# An antibody Fv against a small ubiquitin-like modifier

The starting design is an antibody Fv that sits across loops and strands of a small ubiquitin-like modifier (SUMO) from Monodopsidaceae. All structures and outcomes here are computed predictions, and none comes from experiment.

Target: MKKTNPLYHSSSSTLANQARTMATVKTDTTATEPKSESITLRVKDQTGEETMFKVKKTTKMEKVFASYAGRKGVNVDSLRFLLDGQRIEKHQTSAELELEDEDQIDVMLEQLGGC

Starting design: VH: DVQLQESGPSLVKPSQTLSLTCSVTGDSITRGEWSWIRKFPGNRLEYMGFVDYGGRTYYNPSLKSRISITRDTSKNQYYLDLNSVTTEDTATYYCANDNTGYWGQGTLVTVSA VL: DIVLTQSPATLSVTPGNSVSLSCRASQSVRMALHWYQQKSHESPRLLIKYATQSVSGIPSRFSGSGSGTDFTLSINSVETEDFGMYFCQQSKRRPPTFGGGTKLEIK

This is the structural model for those sequences.
């Protein structure tokens, strides 16, 4: 469903209280590099606030989704995640999505409540 | 209804700083990503950079030491400063919102001795 | 930088006929490809976002297709107000880059 209309993203929020922290998705790469094994993803919400996640190319997006939802204290089913305006499915991996270092994922509330 | 309007001088001498203002109405510049884009003679477009909701900036590496983008949230305006201009900086300059795809009408700036 | 190559440079069409404009990227931009229209003395207007997504207020005769490196803007039954310049833009990699444009003119 391609109902992501840019005209309606900015519903309200102020940016004054943004906290920028990097969350590490549960992967084997907690300590360091090699850079070729992990990439950093930028998950950007409707206010423009970014949360960073380190993933490997074999990482399934459900891990990123769950980690994000946990940090925000919300139910992961209340969120949808988009890459290039297209909904990401939880079973897809970083490699399948052709994700690269510093790529942006958009997160927003599910359009219809209760779904 | 979001509107963006560029303003500033239409003529700048080489080696000077080109300074432009984008005035935004109908939305707050504290939301989203606010950019400067220029169109050279011959229709080539170049993305120059942005200032975002939190005041962070990005600058095209081709301009990095010469460009500055700032904002004044109380006036709902953001600004372009391009230092040390040459005749190759002659272009129509646009401000735009990257999230909505709305652009201002553009202002032609000629760099000439 | 990702280079976007648009073809043809100029496309002449009789109103009522349909056309397709091409944009090719030097490397994959996935679906992060957008189409703009710019008529003389006007600001650019977003027509299609993310390769295929409609934009509110844009006539349905405009549609986009493609992914990766090969993209098409289609205009079904061209109208006289459609003549002007068309640009593609990618947003996958900073800096965002634009194609050189296709001029759509009356035949």
């Amino acid at each position: 469903m391609k109902k992501t209309n840019p005209l309606y993203h900015s519903s309200s929020s102020t940016l004054a209280n943004q906290a920028r922290t990097m969350a590490t998705v549960k992967t084997d790469t907690t300590a360091t590099e090699p850079k070729s094994e992990s990439i950093t993803l930028r998950v950007k919400d409707q206010t423009g606030e970014e949360t960073m996640f380190k993933v490997k190319k074999t990482t399934k997006m459900e891990k990123v989704f769950a980690s994000y939802a946990g940090r925000k204290g919300v139910n992961v089913d209340s969120l949808r995640f988009l890459l290039d305006g297209q909904r990401i499915e939880k079973h897809q991996t970083s490699a399948e999505l052709e994700l690269e270092d510093e790529d942006q994922i958009d997160v927003m509330l599910e359009q219809l409540g209760g779904c | 209804d979001v509107q963006l309007q560029e303003s500033g001088p239409s003529l700048v001498k080489p080696s000077q700083t080109l300074s432009l203002t984008c005035s935004v109405t109908g939305d707050s510049i504290t939301r989203g990503e606010w950019s400067w884009i220029r169109k050279f003679p011959g229709n080539r477009l170049e993305y120059m950079g942005f200032v975002d909701y939190g005041g962070r900036t990005y600058y095209n590496p081709s301009l990095k030491s010469r460009i500055s983008i700032t904002r004044d949230t109380s006036k709902n305006q953001y600004y372009l400063d391009l230092n040390s201009v040459t005749t190759e900086d002659t272009a129509t300059y646009y401000c735009a919102n990257d999230n909505t795809g709305y652009w201002g009408q553009g202002t032609l700036v000629t760099v000439s001795a | 930088d990702i280079v976007l190559t648009q073809s043809p440079a100029t496309l002449s069409v009789t109103p009522g006929n349909s056309v397709s404009l091409s944009c090719r990227a030097s490397q994959s931009v996935r679906m992060a490809l957008h189409w703009y229209q710019q008529k003389s003395h006007e600001s650019p207007r977003l027509l299609i976002k993310y390769a295929t997504q409609s934009v509110s207020g844009i006539p349905s005769r405009f549609s986009g297709s493609g992914s990766g490196t090969d993209f098409t803007l289609s205009i079904n039954s061209v109208e006289t107000e459609d003549f002007g310049m068309y640009f593609c833009q990618q947003s996958k990699r900073r800096p965002p880059t634009f194609g050189g444009g296709t001029k759509l003119e009356i035949k």

Numbering is sequential along each chain, without an antibody scheme. Light-chain R30, K92 and R93 form salt bridges to an acidic patch made of target D84, E100 and D103, while light-chain M31, Y50 and Q53 lie against the target's D84–G85 loop. Heavy-chain E33 pairs with target K44, and heavy-chain Y53 rests on target G48 and E49. Each step mutates the parent, meaning the best design so far.

## Heavy-chain CDR-H1 and CDR-H2

Step 1 makes heavy-chain T30S and R56K. T30 has no stable contact, while R56 pairs with target E50 but lies near the like-charged target R20. Predicted affinity is essentially unchanged, and the parent stays. The pose shifts and neither new residue holds a contact, so losing the salt bridge may be offset by relieving the repulsion.

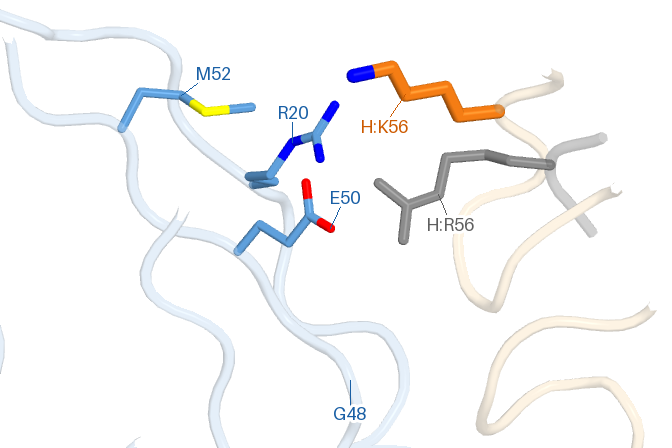
Heavy-chain R56K near target R20 and E50, with the old side chain gray, the new one orange and target residues blue. In every panel, a dashed line is a polar contact in that particular model; only those that persist from model to model count as bonds in the text.

Step 2 tries heavy-chain R31N and G54N, at positions with no lasting hold on the target. Predicted affinity stays level, and the pair is set aside. The pose moves, but neither asparagine finds a partner.

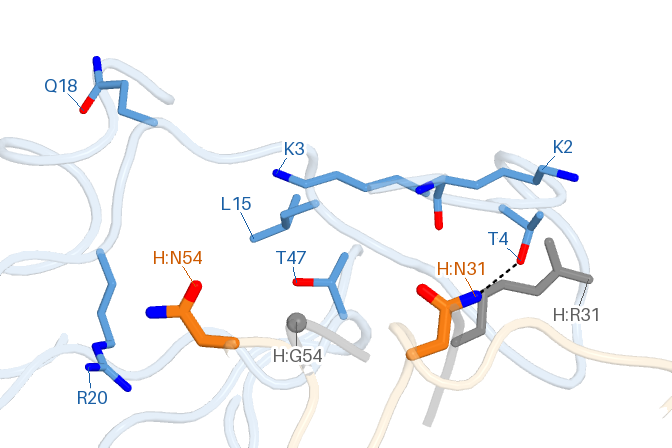
Heavy-chain R31N and G54N, with target K3, R20 and T47.

## Around target D84

Step 3 combines heavy-chain Y102E, in CDR-H3, with light-chain A32K, in CDR-L1. Y102 has no stable contact, and A32 grazes target D84. Predicted affinity falls sharply, and no reliable pose emerges. Lysine may be too large for the space beside D84 despite its suitable charge, though the glutamate could equally be responsible.

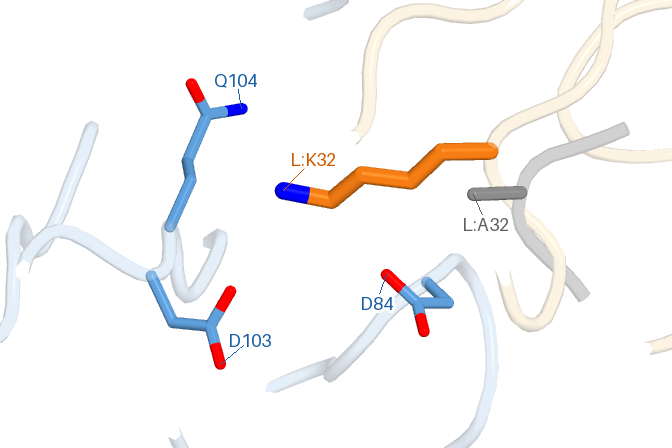
Light-chain A32K near target D84 and D103.

Step 4 pairs heavy-chain R31Q with light-chain Y50T. R31 is free of steady contacts, whereas Y50, in CDR-L2, lies against target D84 and G85. The pair is computed to be strongly unfavorable, and the complex cannot be placed with confidence. Since heavy-chain 31 has already tolerated asparagine, suspicion falls on losing the tyrosine's broad ring.

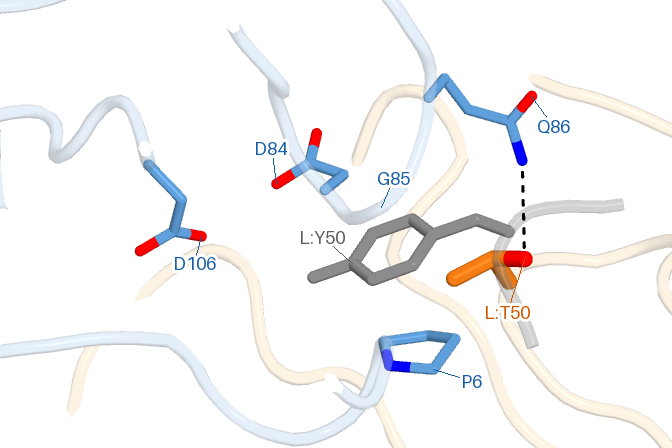
Light-chain Y50T beside target D84, G85 and Q86.

## CDR-L3 and the acidic patch

Step 5 introduces heavy-chain G54K and light-chain R94K. G54 has no stable partner, and R94 sits near the like-charged target R42. Predicted affinity holds steady, so the parent remains. In a shifted pose, K54 stays unengaged and K94 brushes target K3 and N5. Light-chain K49 gains packing on target M1 while heavy-chain E33 loses target K44, perhaps an even trade.

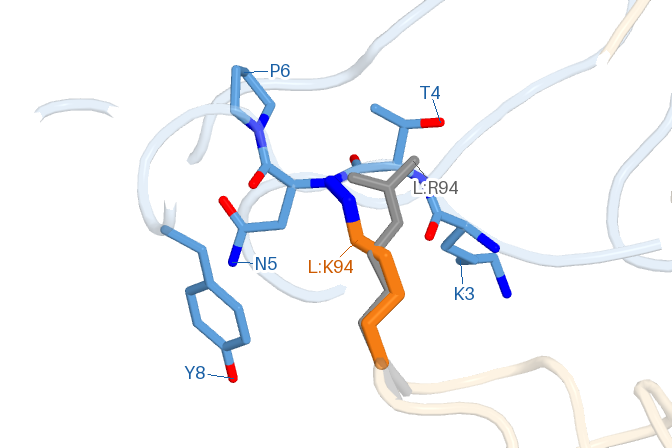
Light-chain R94K near target K3 and N5, with the old binder laid onto the new pose.

Step 6 makes light-chain R30N and K92L. R30 bridges target D84 and D103, packs against L83, D84 and E98, and hydrogen-bonds to the E98 backbone; K92 pairs with target E100. Predicted affinity is far lower, with no dependable pose. Removing both positive charges probably leaves the acidic patch poorly matched.

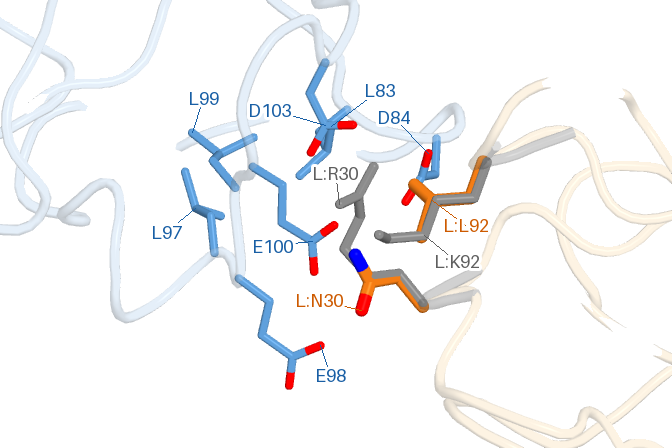
Light-chain R30N and K92L near target D84, E100 and D103, with the variant laid onto the earlier design's pose.

Step 7 brings light-chain V29I and K92R. V29 just reaches target D84, and K92 has its salt bridge to target E100. Predicted affinity rises, and this becomes the parent. I29 still only grazes D84, but R92 bridges target E100 and D103 and hydrogen-bonds to the E98 backbone. As the pose shifts, light-chain S28 loses its hydrogen bond to E98 and R30 its packing there. Arginine's broad guanidinium group can serve more partners than lysine's amine, which probably explains the gain, although V29I is not separated from it.

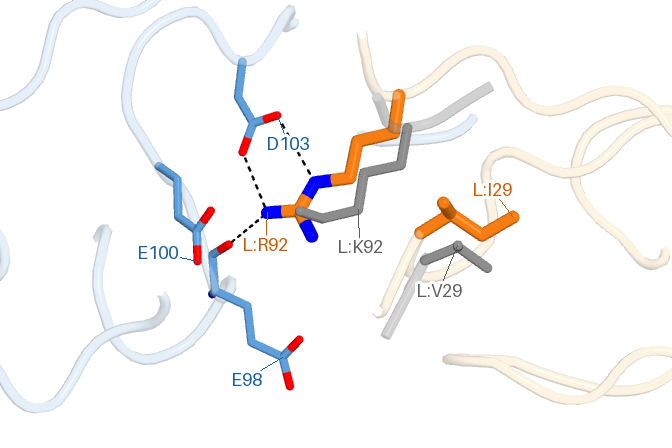
Light-chain K92R and V29I, with target E98, E100 and D103.

Step 8 tests light-chain R92K with R94L. R92 holds target E98, E100 and D103, and R94 remains near target R42. Predicted affinity decreases, so both arginines stay. K92 keeps only E100, L94 has no stable contact, and light-chain M31 slips off target D84. This fits an advantage for arginine at 92, but R94L may contribute.

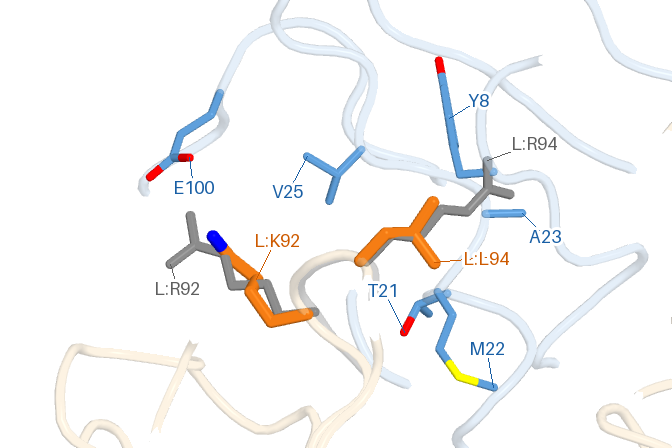
Light-chain R94L and R92K, with target Y8, M22 and E100 and the old binder laid onto the new pose.

## The heavy-chain side and the target's strands

Step 9 makes heavy-chain D52N, in CDR-H2, and N99D, in CDR-H3. D52 has no stable contact, and N99 lightly touches target K44. The pair is predicted to boost binding and is carried forward. N52 grazes target G48 and D99 grazes target M1 and K44, too little to explain the gain directly. The pose is different, however, with the target's N-terminal residues lying against both chains. Moving a negative charge toward K44 and the amino terminus may favor this arrangement, but neither mutation can take sole credit.

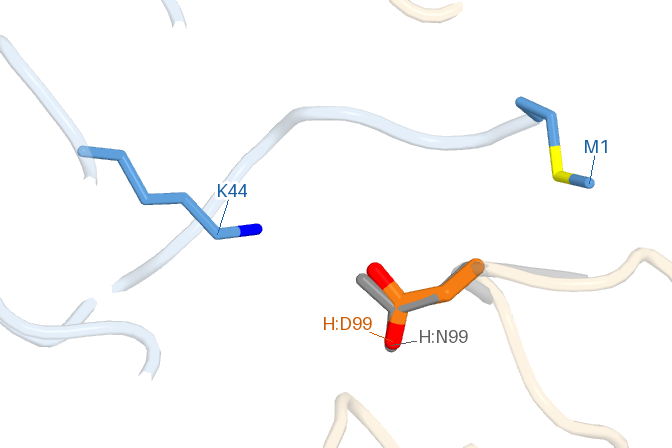
Heavy-chain N99D near target M1 and K44, with the old binder laid onto the new pose.

Step 10 combines heavy-chain Y53H with light-chain R93P. Y53 now rests on target T47, while R93 bridges target E100 and D103 and hydrogen-bonds to the D101 backbone. Predicted affinity falls steeply, and the pair is dropped. H53 packs against target G48 and E49 and bonds to the G48 backbone, but P93 holds nothing, and light-chain R30 loses its D103 bridge and its packing on L83 and D84. New packing elsewhere, including light-chain M31 on target Q86, apparently cannot replace the grip on the acidic patch.

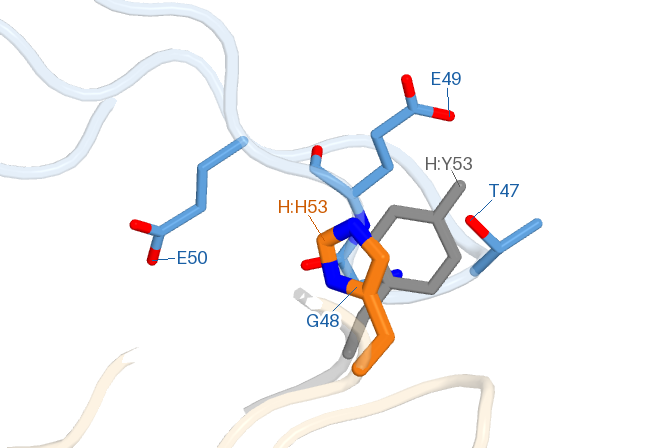
Heavy-chain Y53H beside target T47, G48 and E49, with the old binder laid onto the new pose.

Step 11 tries heavy-chain F50W and T57D in CDR-H2. F50 skims target T4, and T57 has no steady partner. The pair is computed to be neutral and is not kept. Neither new side chain engages the target, suggesting that these positions contribute little.

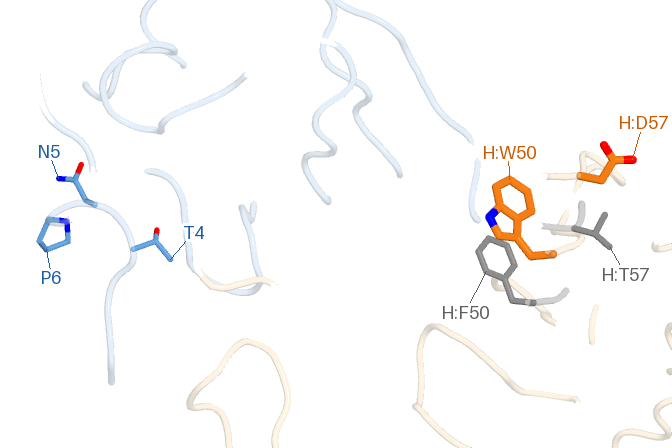
Heavy-chain F50W and T57D, with target T4, N5 and P6.

## The light-chain face

Step 12 makes light-chain R30F and Q53Y. R30 ties together target D84, D103 and the E98 backbone, and Q53 hydrogen-bonds to the target G85 backbone. Predicted affinity is much lower. Y53 preserves that bond, and F30 packs on target L83, D84 and Q86, but the polar contacts at 30 are gone, and light-chain R92 trades target E100 for D84. Bulk seems a poor substitute for charge here.

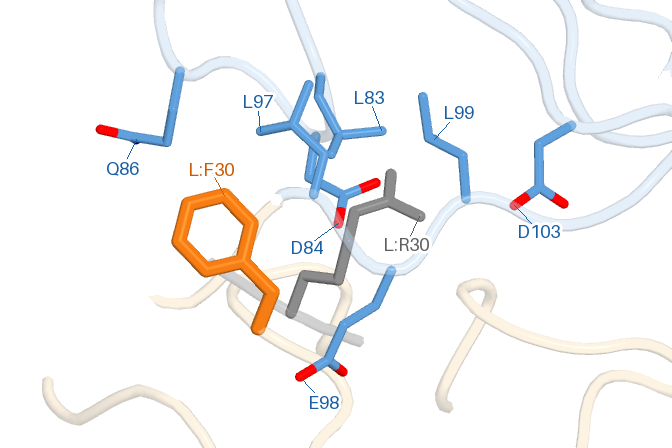
Light-chain R30F among target L83, D84, Q86 and D103.

Step 13 pairs light-chain S28Y with Y50D. S28 grazes target E98, while Y50 now packs on target M1, D84 and G85 and hydrogen-bonds to K3. The mutations are predicted to diminish binding. Y28 gains a hydrogen bond to E98, but light-chain R30 loses its bond to that residue's backbone. D50 still lies on D84 and G85, yet gives up M1 and K3 and puts like charges together, both plausible costs.

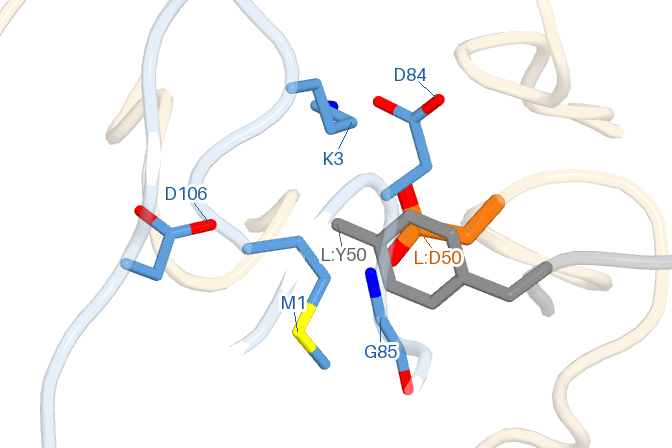
Light-chain Y50D near target M1, K3, D84 and G85.

Step 14 introduces light-chain R93K and R94E. R93 holds target E100, D101 and D103; R94, though still near target R42, now packs along T4, N5 and P6 and pairs with E50. Predicted affinity decreases. K93 retains only E100, E94 finds no stable partner, and light-chain M31 loses its backbone hydrogen bond to target D84. Charge alone may be insufficient at 93, and glutamate at 94 forfeits E50 without gaining R42.

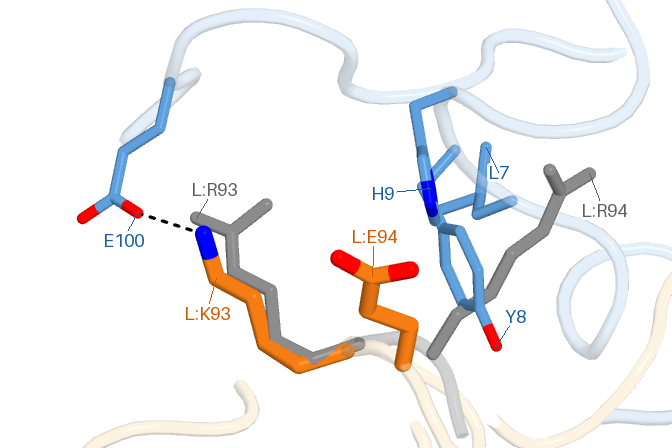
Light-chain R94E and R93K, with target L7, Y8 and E100 and the old binder laid onto the new pose.

Step 15 makes light-chain R30P and R94L, replacing the arginines that bridge target D84 and D103 and target E50, respectively. This is computed to be highly unfavorable. P30 merely packs on target E98, and L94 is unengaged. Light-chain M31 leaves target D84, and R92 again swaps E100 for D84. Light-chain S28 and Y36 pick up target E98 and M1, but these probably cannot offset the lost salt bridges.

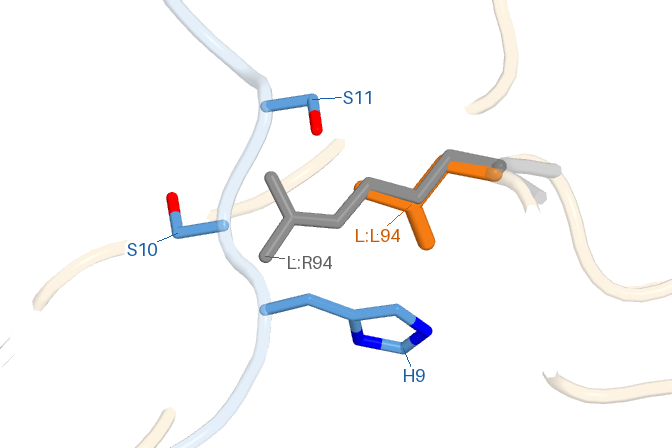
Light-chain R94L near target H9, S10 and S11, with the old binder laid onto the new pose.

Step 16 tests light-chain Y50M and R93L. Y50 spans the target's N terminus and D84–G85 loop, and R93 grips its E100–D103 stretch. Predicted affinity falls a long way. M50 packs only on target D84 and L93 only on D103, while light-chain R30, M31 and Q53 all lose backbone hydrogen bonds with the target. Hydrophobic side chains seem unable to maintain this polar network.

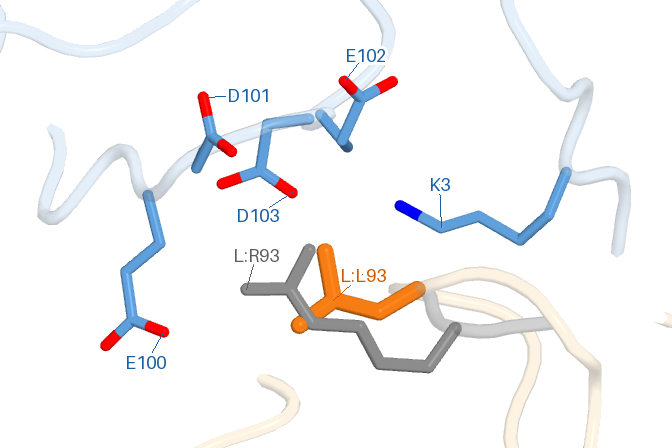
Light-chain R93L beside target E100, D101 and D103.

Step 17 combines heavy-chain D99N with light-chain Y50L. D99 lightly touches target M1 and K44, and Y50 contacts target M1, K3, D84 and G85. Predicted affinity is far lower. N99 grazes target K44 and G48, L50 keeps only D84, and light-chain R30 and M31 lose their backbone hydrogen bonds with the target. Leucine probably lacks the tyrosine's reach, though undoing part of step 9 may also cost.

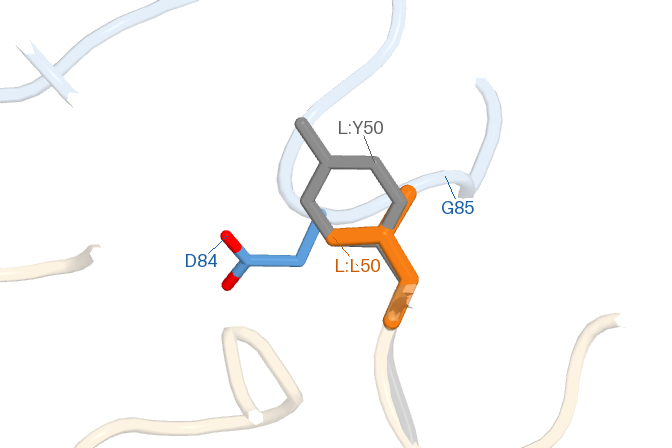
Light-chain Y50L at target D84 and G85, with the old binder laid onto the new pose.

Step 18 makes heavy-chain F50I and light-chain P96D. F50 skims target T4, and P96 packs against target K2 and T4. Predicted affinity decreases, and the parent stands. Neither replacement holds a contact, even though K2 offers aspartate an opposite charge. With heavy-chain 50 having tolerated tryptophan, the lost proline packing is the likelier cause, although a smaller residue at 50 could matter too.

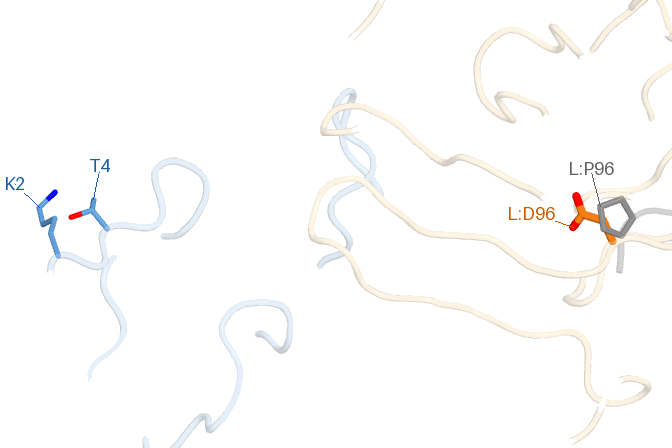
Light-chain P96D near target K2 and T4.

## What the target wants

The best design comes from step 9 and carries light-chain V29I and K92R with heavy-chain D52N and N99D. Its predicted affinity is far higher than the starting design's, and its interface is modelled with confidence.

Final design: VH: DVQLQESGPSLVKPSQTLSLTCSVTGDSITRGEWSWIRKFPGNRLEYMGFVNYGGRTYYNPSLKSRISITRDTSKNQYYLDLNSVTTEDTATYYCANDDTGYWGQGTLVTVSA VL: DIVLTQSPATLSVTPGNSVSLSCRASQSIRMALHWYQQKSHESPRLLIKYATQSVSGIPSRFSGSGSGTDFTLSINSVETEDFGMYFCQQSRRRPPTFGGGTKLEIK

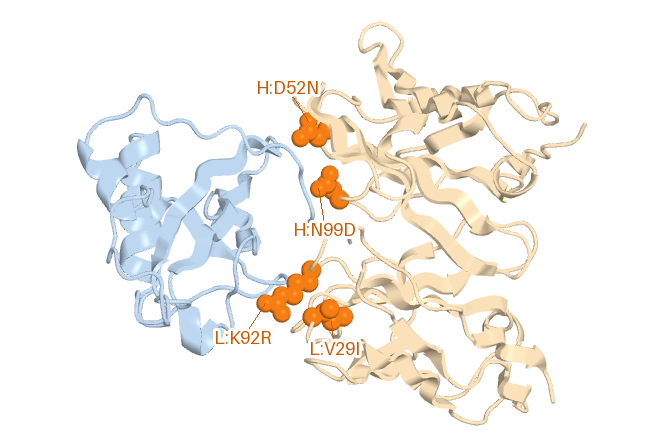
The whole final complex, with the target pale blue, the binder pale orange and the side chains that differ from the start as orange spheres.

The predictions favor arginines at light-chain 30, 92 and 93, where they can both pair with the acidic patch of target D84, E100 and D103 and hydrogen-bond to nearby backbone. They favor tyrosine at light-chain 50, linking the target's D84–G85 loop to its N terminus, supported by light-chain M31 and Q53. In the final pose, light-chain R94 reaches target E50 and P96 packs on target K2 and T4, while light-chain H34, Q89 and S91 and heavy-chain Y47 and D98 surround target M1 and K2. That terminus may well be flexible, so its contacts deserve caution.

On the heavy chain, the predictions favor N52 and D99 together, with E33 pairing with target K44; positions 30, 31, 54, 56 and 57 appear tolerant of the mutations tried. Because mutations come in pairs, individual assignments remain inferences. The modelled pattern nonetheless argues against shrinking light-chain Y50, putting lysine at light-chain 32 or aspartate at 96, and above all replacing the arginines on the acidic patch with uncharged residues or even lysine.